The target is ribosome maturation factor RimM from Actinomycetota.

Target sequence: MDLVVGRVVKAHGITGEVVVEVRTDDPDSRFAPGVRLRGRPGRGDGPEREFVVESSRPHSGRLLVRLAGIEDRTAAEALRGILFVIDSADLPPIEDPDEFYDHQLEGLRVRTVDGREVGTVSEVLHTAAGELLAVRAGEREVLVPFVREIVPTVSLKERTIEIDPPDGLLELG

Starting minibinder: RKIRIAYLFFEFFLKNFSDFERYFGIELVRTRNGDSDDVILIYFRDPERGIDYFVFPVPLPKPGEDRRVKRNVLMPEKEEQ

Computed backbone of the complex, before any changes:
């Protein structure tokens, strides 16, 4: 599936650099020299383009990115609004059995360890205080802390998650 | 002593409420507070009386689409002895 990793905000300077709003947790890897990125128009039905990153560096909470063949301000300005996307299949495999990409968990079916169906993961929520699974159960939403004691089983093969929630967690106010 | 339900939320509270969670449950609710951004409310409640003592709003930052999440372990139960 396509994952947005950045958006071109504007040209920077006169030599073809672009300012990129970061949409990835790993900009060093996603915008490393030599990385191939697909660029999709942010609006409209224009064609996709391919880009090769020549360099990137941090700049005021965003990135300055140099792309192969983009060598002046006019070329860089033409890229305003481009969404950089990657294929999730090209992401490096995660070797830690407790670590997942958010998109791998989305859509998994959630049930309790005693077999009660709860719902389907709709979203992974990242907060300063921890990560939660948002589980959609019809019109309701259950927030499940993503920790081993509450989520003992994640099976990507079976596309299921088992939870062992403390009393009250599944009862939404 | 009781099992903590969310290690990372527990770590946030440990700075202010060491050992407090031994006696209280934690409940998590996503809500929109008027015209504010979405937040997670963390309730501390007396499990026997069902009374909420504290409510902590935690902001939800915008996600990256290639983000990774790790299933953490609840804070290891420390042997006090």
């Amino acid at each position: 599936m396509d994952l947005v990793v950045g958006r071109v905000v504007k040209a920077h300077g006169i030599t073809g650099e672009v300012v990129v709003e970061v949409r990835t947790d790993d900009p060093d890897s996603r915008f490393a020299p030599g990385v191939r990125l697909r660029g999709r128009p942010g609006r409209g039905d224009g064609p996709e383009r391919e880009f090769v990153v020549e360099s990137s560096r941090p700049h005021s909470g965003r990135l300055l990115v140099r792309l192969a063949g983009i060598e002046d301000r006019t070329a860089a300005e033409a890229l305003r609004g481009i969404l950089f996307v990657i294929d999730s299949a090209d992401l490096p495999p995660i070797e830690d059995p407790d670590e997942f990409y958010d998109h791998q968990l989305e859509g998994l079916r959630v049930r309790t360890v005693d077999g009660r169906e709860v719902g389907t993961v709709s979203e992974v929520l990242h907060t300063a205080a921890g990560e939660l699974l948002a589980v959609r159960a019809g019109e309701r939403e259950v927030l499940v802390p993503f920790v081993r004691e509450i989520v003992p089983t994640v099976s990507l093969k079976e596309r299921t998650i088992e939870i062992d929630p403390p009393d009250g967690l599944l009862e939404l106010g | 002593r009781k099992i903590r339900i969310a290690y990372l939320f527990f770590e946030f509270f440990l700075k202010n409420f060491s050992d407090f969670e031994r006696y209280f449950g934690i409940e998590l609710v996503r809500t929109r507070n008027g015209d504010s951004d979405d937040v997670i409310l963390i309730y501390f409640r007396d499990p026997e009386r069902g009374i909420d003592y504290f409510v902590f709003p935690v902001p939800l930052p915008k996600p990256g689409e290639d983000r990774r999440v790790k299933r953490n372990v609840l804070m290891p139960e420390k042997e006090e002895q």

All structures and binding outcomes here are computer predictions, not measurements.

## Candidate 1

The binder edits are Ile5 to Val in the helix, Val29 to Ile in the first strand and Leu74 to Tyr in a loop. The parent, here the starting design, has no reliable placement on the target, so the old residues have no known partners. Given these edits, the candidate is expected to bind about as well as the parent. Its placement is also uncertain, and the edits are dropped.

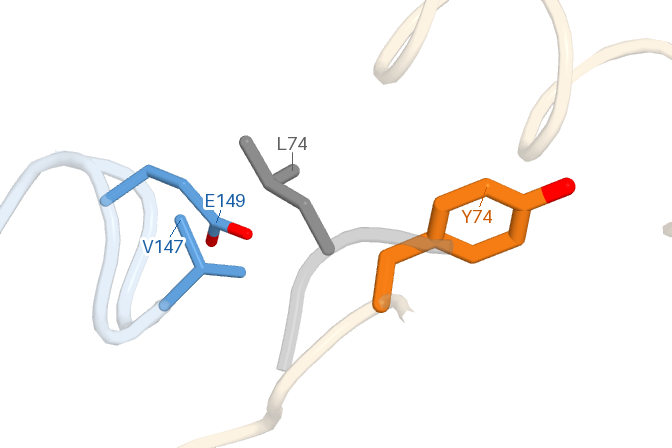
Leu74 to Tyr near target Val147 and Glu149, with old side chains gray, new ones orange and target residues blue. The close-ups each come from a single predicted structure, whose polar contacts are dashed; only those that persist from model to model count as bonds in the text.

## Candidate 2

Binder Phe9 to Val in the helix joins two loop edits, Arg67 to Asp and Arg71 to Ile, again without known partners. With these included, the binder is predicted to underperform the parent. Neither docks convincingly, so contacts cannot explain the difference. The parent stays.

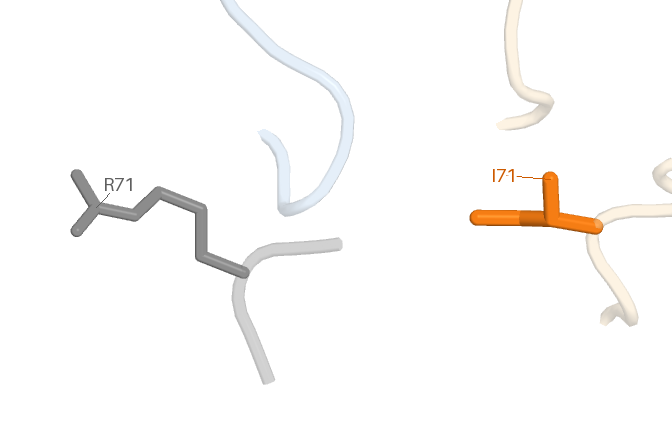
Arg71 to Ile, with the parent laid onto the candidate's pose and no target residue near enough to draw.

## Candidate 3

The edits are binder Ile5 to Thr in the helix and Glu65 to Met in a loop, neither with an established contact. With this pair, predicted binding comes out about equal to the parent's. No dependable interface emerges, and neither edit is kept.

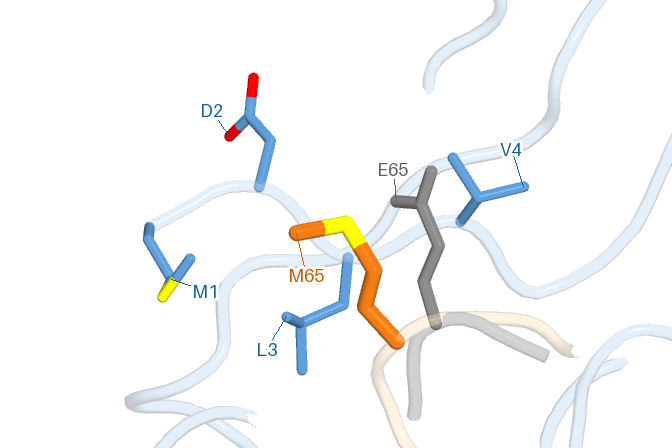
Glu65 to Met beside target Met1, Asp2, Leu3 and Val4.

## Candidate 4

Two binder loop residues with no assigned partners change: Pro63 to Arg and Arg67 to Ala. Taken together, the edits appear to favor binding in the model, and this candidate becomes the parent.

The binder now has a credible placement. Arg63 packs against target Asp25 and His126, forming a salt bridge with the first and a hydrogen bond with the second. Ala67 rests on target Asp102, and their backbones hydrogen-bond. Arginine plausibly supplies the reach and charge that proline lacks, while the small alanine may let the backbones approach. Their separate contributions are unknown.

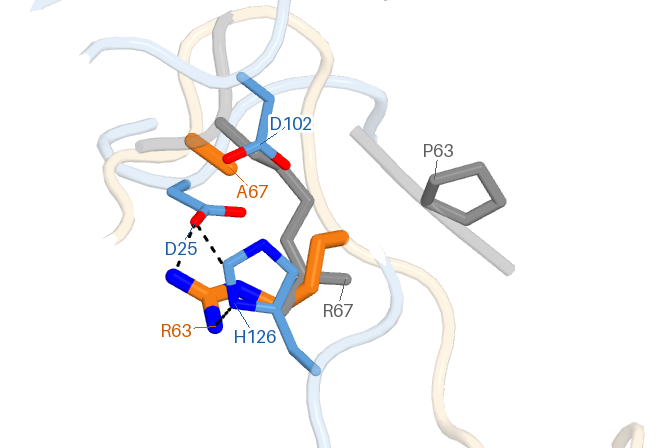
Pro63 to Arg and Arg67 to Ala, with target Asp25, Asp102 and His126.

## Candidate 5

Binder Leu60 to Val, Gly64 to Trp and Glu65 to Phe all fall in one loop. Leu60 lies against target Leu125 and His126, and the Gly64 backbone hydrogen-bonds to target Asp25. Glu65 contacts target Leu3 and Val4 and hydrogen-bonds to the backbones of Val4 and Arg23.

Given these edits, the candidate is expected to fall far short of the parent, and it is set aside. The placement becomes unreliable. Two aromatic rings may crowd a loop that depends on close polar contacts.

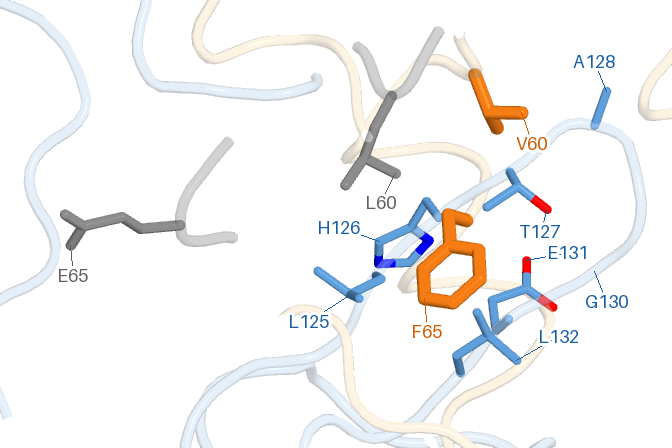
Glu65 to Phe and Leu60 to Val, laid onto the parent's pose, with target residues including Leu125, His126 and Thr127.

## Candidate 6

The binder edits are Arg30 to Asn in the first strand, Gly64 to Asp in the loop and Arg68 to His in the fourth strand. Arg30 forms a salt bridge with target Glu123, and Gly64 bonds to target Asp25. Arg68 pairs with target Glu99 while lying against Ile94 and Tyr101.

With these included, the binder is predicted to underperform the parent badly. It has no trustworthy pose and is not kept. Charge is a likely cause, since the edits remove two salt-bridging arginines and put an acid near target Asp25.

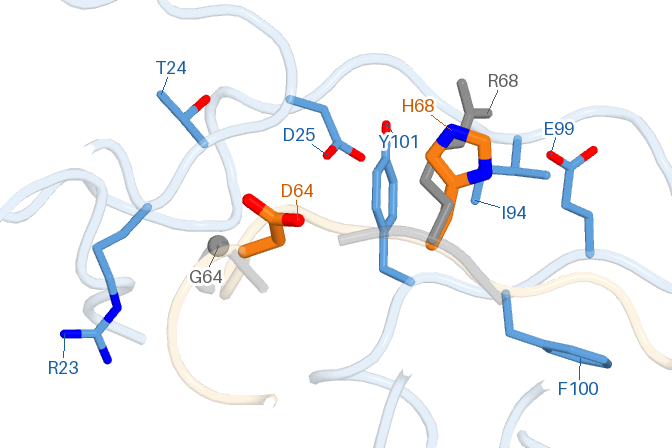
Arg68 to His and Gly64 to Asp, with target residues including Asp25, Ile94, Glu99 and Tyr101.

## Candidate 7

Binder Leu8 to Phe and Phe20 to Gln alter the helix, and Val69 to Gln the fourth strand. Leu8 has no steady partner, and Phe20 only grazes target Asp167. Val69 pairs its backbone with target Phe100 and nestles among Phe100, Val124, His126, Glu131 and Phe146.

With these edits, predicted binding comes out much weaker than the parent's, with no clear docking, so the parent stands. Position 69 is the main suspect because a polar glutamine suits that largely hydrophobic pocket poorly, though the helix edits may contribute.

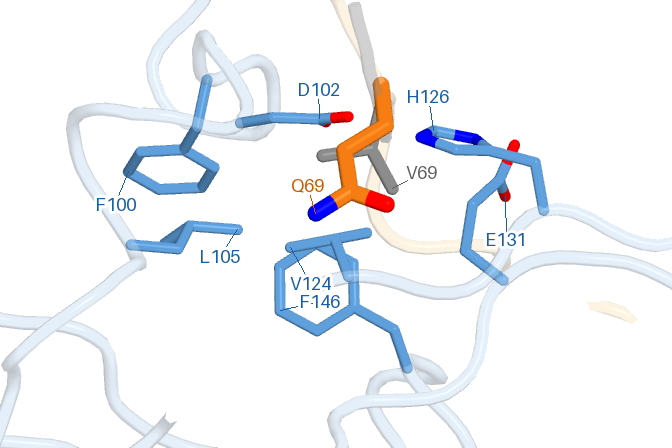
Val69 to Gln among target residues including Phe100, Val124 and Phe146.

## Candidate 8

The binder loop edits are Glu65 to Tyr and Arg71 to Glu. Glu65 holds target Leu3, Val4 and Arg23. Arg71 makes a salt bridge and a backbone hydrogen bond with target Asp98. It also lies along target Phe146, Val147, Arg148 and Val151, close to the like charge of Arg148, and hydrogen-bonds to the Val151 and Pro152 backbones.

Taken as a pair, the edits appear to disfavor binding in the model, and both are dropped. The pose is uncertain. Glutamate may repel target Asp98 and cannot donate side-chain hydrogen bonds, while tyrosine may fit poorly at 65.

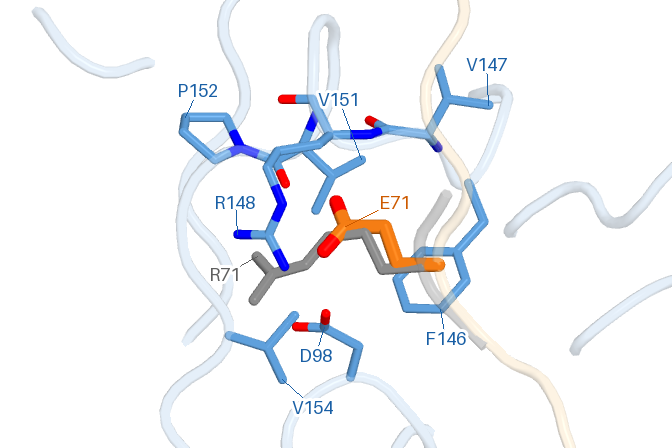
Arg71 to Glu, with target residues including Asp98, Arg148, Val151 and Pro152.

## Candidate 9

Binder Arg68 to Leu, Val69 to Met and Arg71 to Ser cover the fourth strand and the next loop. The arginines pair with target Glu99 and Asp98 respectively, and Val69 occupies the pocket by target Phe100.

Given these edits, the candidate is expected to bind far more weakly than the parent, which stays. No firm placement remains. Methionine is hydrophobic but longer than valine, so a poor fit could add to the loss of both salt bridges.

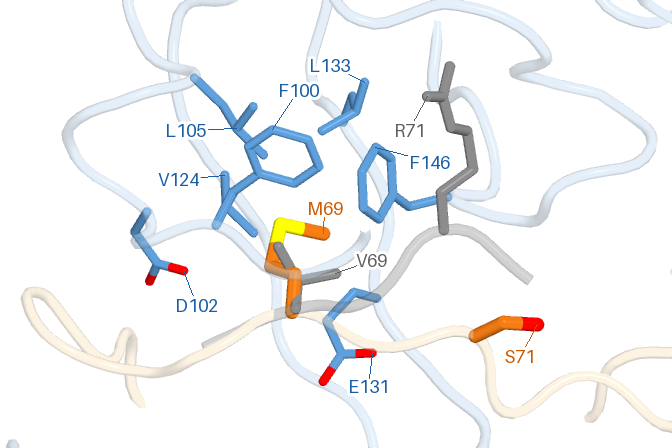
Val69 to Met and Arg71 to Ser, with target residues including Phe100, Val124 and Phe146.

## Candidate 10

Binder Phe9 to Gln and Tyr23 to Gln change helix residues with no steady target contact. Arg71 to Leu replaces the residue bonded to target Asp98, Val151 and Pro152.

With these included, the binder is predicted to trail the parent, and it is not retained. Its docking is unreliable. Leucine cannot make side-chain hydrogen bonds, and losing two aromatics might also unsettle the binder's fold.

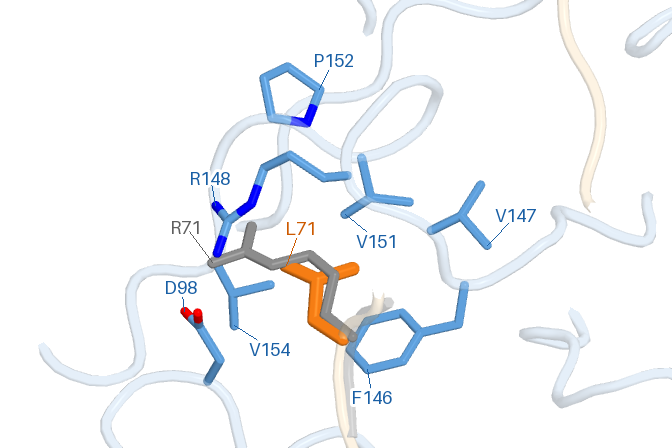
Arg71 to Leu, with target residues including Asp98, Phe146 and Val151.

## Candidate 11

The binder edits are Val58 to Met in the third strand, and Pro61 to Glu and Arg71 to Asn in loops. Val58 has no steady partner, Pro61 just brushes target His126, and Arg71 spans target Asp98 and the loop around Arg148. With these edits, predicted binding comes out stronger than the parent's, and all three carry forward.

Met58 reaches target Thr127. Glu61 lies against target His126 and Thr127 and makes a backbone hydrogen bond with His126, possibly using the NH that proline lacks. Asn71 gives up the salt bridge but keeps the backbone bond to target Asp98, and it hydrogen-bonds to the backbones of target Val147, Arg148 and Val151. A neutral amide may satisfy this loop without repelling Arg148, though no edit is tested alone.

Elsewhere, binder Lys70 gains contact with target Glu99. Binder Leu60 and Val69 lose contact with target His126, and binder Asn72 loses its backbone bond to target Phe146.

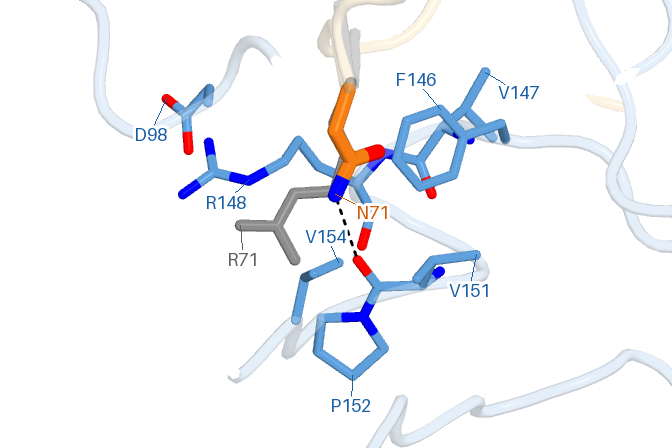
Arg71 to Asn, with target residues including Asp98, Val147, Arg148 and Val151.

## Candidate 12

Binder Phe13 to Tyr in the helix accompanies Glu61 to Tyr and Asn71 to Ile. Phe13 has no steady partner, Glu61 sits on target His126 and Thr127, and Asn71 bonds to the loop around target Arg148.

Taken together, the edits appear to disfavor binding strongly in the model and are discarded. The pose is no longer dependable. Isoleucine cannot reproduce the amide's hydrogen bonds, and a ring at 61 may disturb backbone pairing.

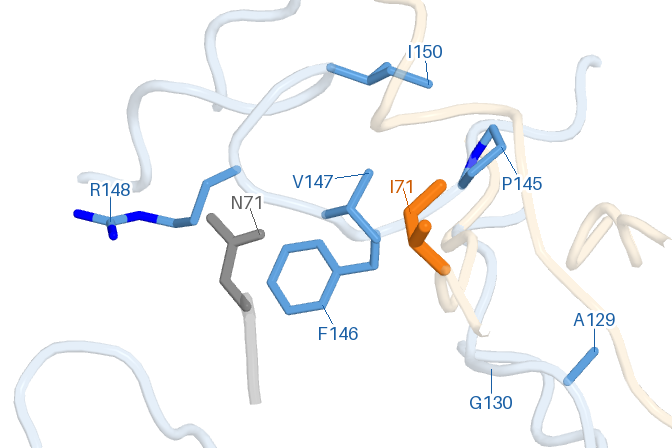
Asn71 to Ile, laid onto the parent's pose, with target residues including Phe146, Val147 and Arg148.

## Candidate 13

The binder edits are Ile26 to Trp and Tyr43 to Gln in the first two strands, plus Glu61 to His. Ile26 contacts target Leu132 and Leu143, Tyr43 has no steady partner, and Glu61 pairs with target His126.

Given these edits, the candidate is expected to fall well below the parent, which remains. It lacks a convincing placement. Tryptophan may be too large beside the leucines, and position 61 again receives a ring, but the causes cannot be separated.

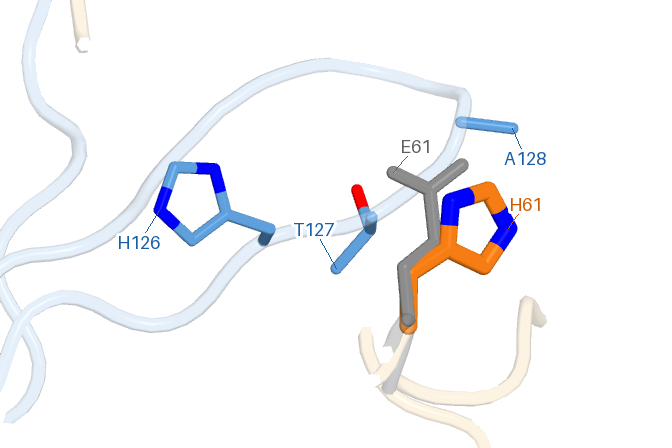
Glu61 to His beside target His126, Thr127 and Ala128.

## Candidate 14

Binder Arg68 to Met and Lys70 to Leu both change the fourth strand. Arg68 forms a salt bridge with target Glu99 and lies against Ile94 and Tyr101. Lys70 pairs with target Asp96 and touches Asp98 and Glu99.

With these included, the binder is predicted to underperform the parent by a wide margin, and neither edit is kept. Its placement is uncertain. Both replacements offer hydrophobic packing but no charge, which suggests that this acidic stretch needs positive partners.

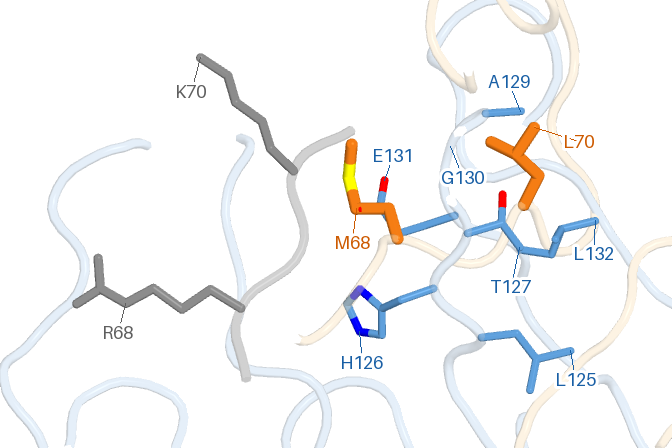
Arg68 to Met and Lys70 to Leu, laid onto the parent's pose, with target residues including Leu125, His126 and Glu131.

## Candidate 15

The binder edits are Tyr7 to Arg in the helix, and Leu60 to Met and Val73 to Ser in loops. Tyr7 rests on target Ala129 and Leu60 on target Leu125, while Val73 only skims target Arg148 and Glu149. With these edits, predicted binding comes out much stronger than the parent's, and all three are kept.

Arg7 and Met60 retain their predecessors' partners. Ser73 packs against target Arg148 and hydrogen-bonds to Glu149, so a small hydroxyl may suit this charged edge better than valine. Binder Ala6 gains contact with target Ala129, and binder Phe17 with target Gly168 and Leu169, while binder Glu61 stops packing against target His126. The helix may be better seated, but no single edit can take the credit.

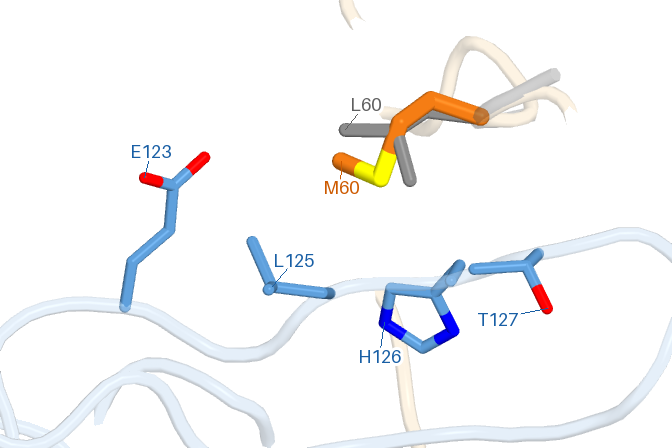
Leu60 to Met, with target Glu123, Leu125, His126 and Thr127.

## What the target favors

Candidate 15, which also carries the edits from candidates 4 and 11, is the best overall. It has a confidently modelled interface and is predicted to bind far better than the starting design.

Final sequence: RKIRIARLFFEFFLKNFSDFERYFGIELVRTRNGDSDDVILIYFRDPERGIDYFVFPMPMEKRGEDARVKNNSLMPEKEEQ

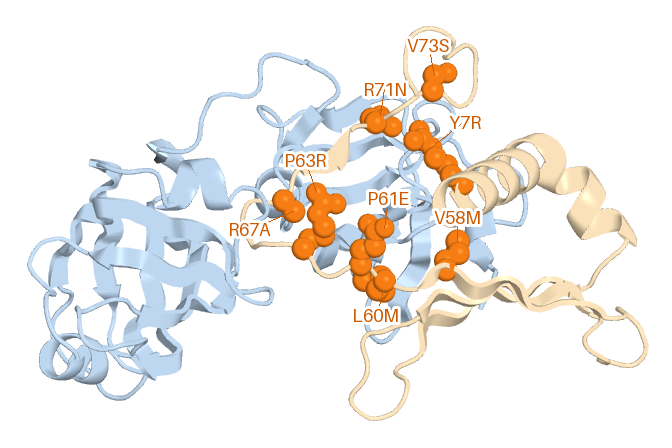
The final complex, with the target pale blue, the binder pale orange and side chains that differ from the start as orange spheres.

The predictions favor an extended binder segment that pairs its backbone with the target's: positions 67, 69 and 71 with target Asp102, Phe100 and Asp98, and 72 with target Arg148. Along it, they favor a small residue at 67, positive side chains at 68 and 70 for target Glu99 and Asp96, and a compact hydrophobe at 69. Neutral hydrogen-bonding side chains suit 71 and 73.

In the preceding loop, the favored binder has backbone pairing from Glu61 to target His126, Arg63 for target Asp25, and Gly64 and Glu65 left intact. Binder Arg30 meets target Glu123 and Glu141. Hydrophobic binder residues complete the interface: Met58 and Met60 on target Thr127 and Leu125, Phe10 and Leu14 on target Pro145, and Phe17, Ile26 and Leu28 around target Leu172.

The predictions argue against rings at binder positions 61, 64 and 65, an acid at 64, lost charge at 30, 68 or 70, longer side chains at 69, tryptophan at 26, and hydrophobic or acidic residues at 71. Each warning comes from combined edits, so it is less certain for any one position.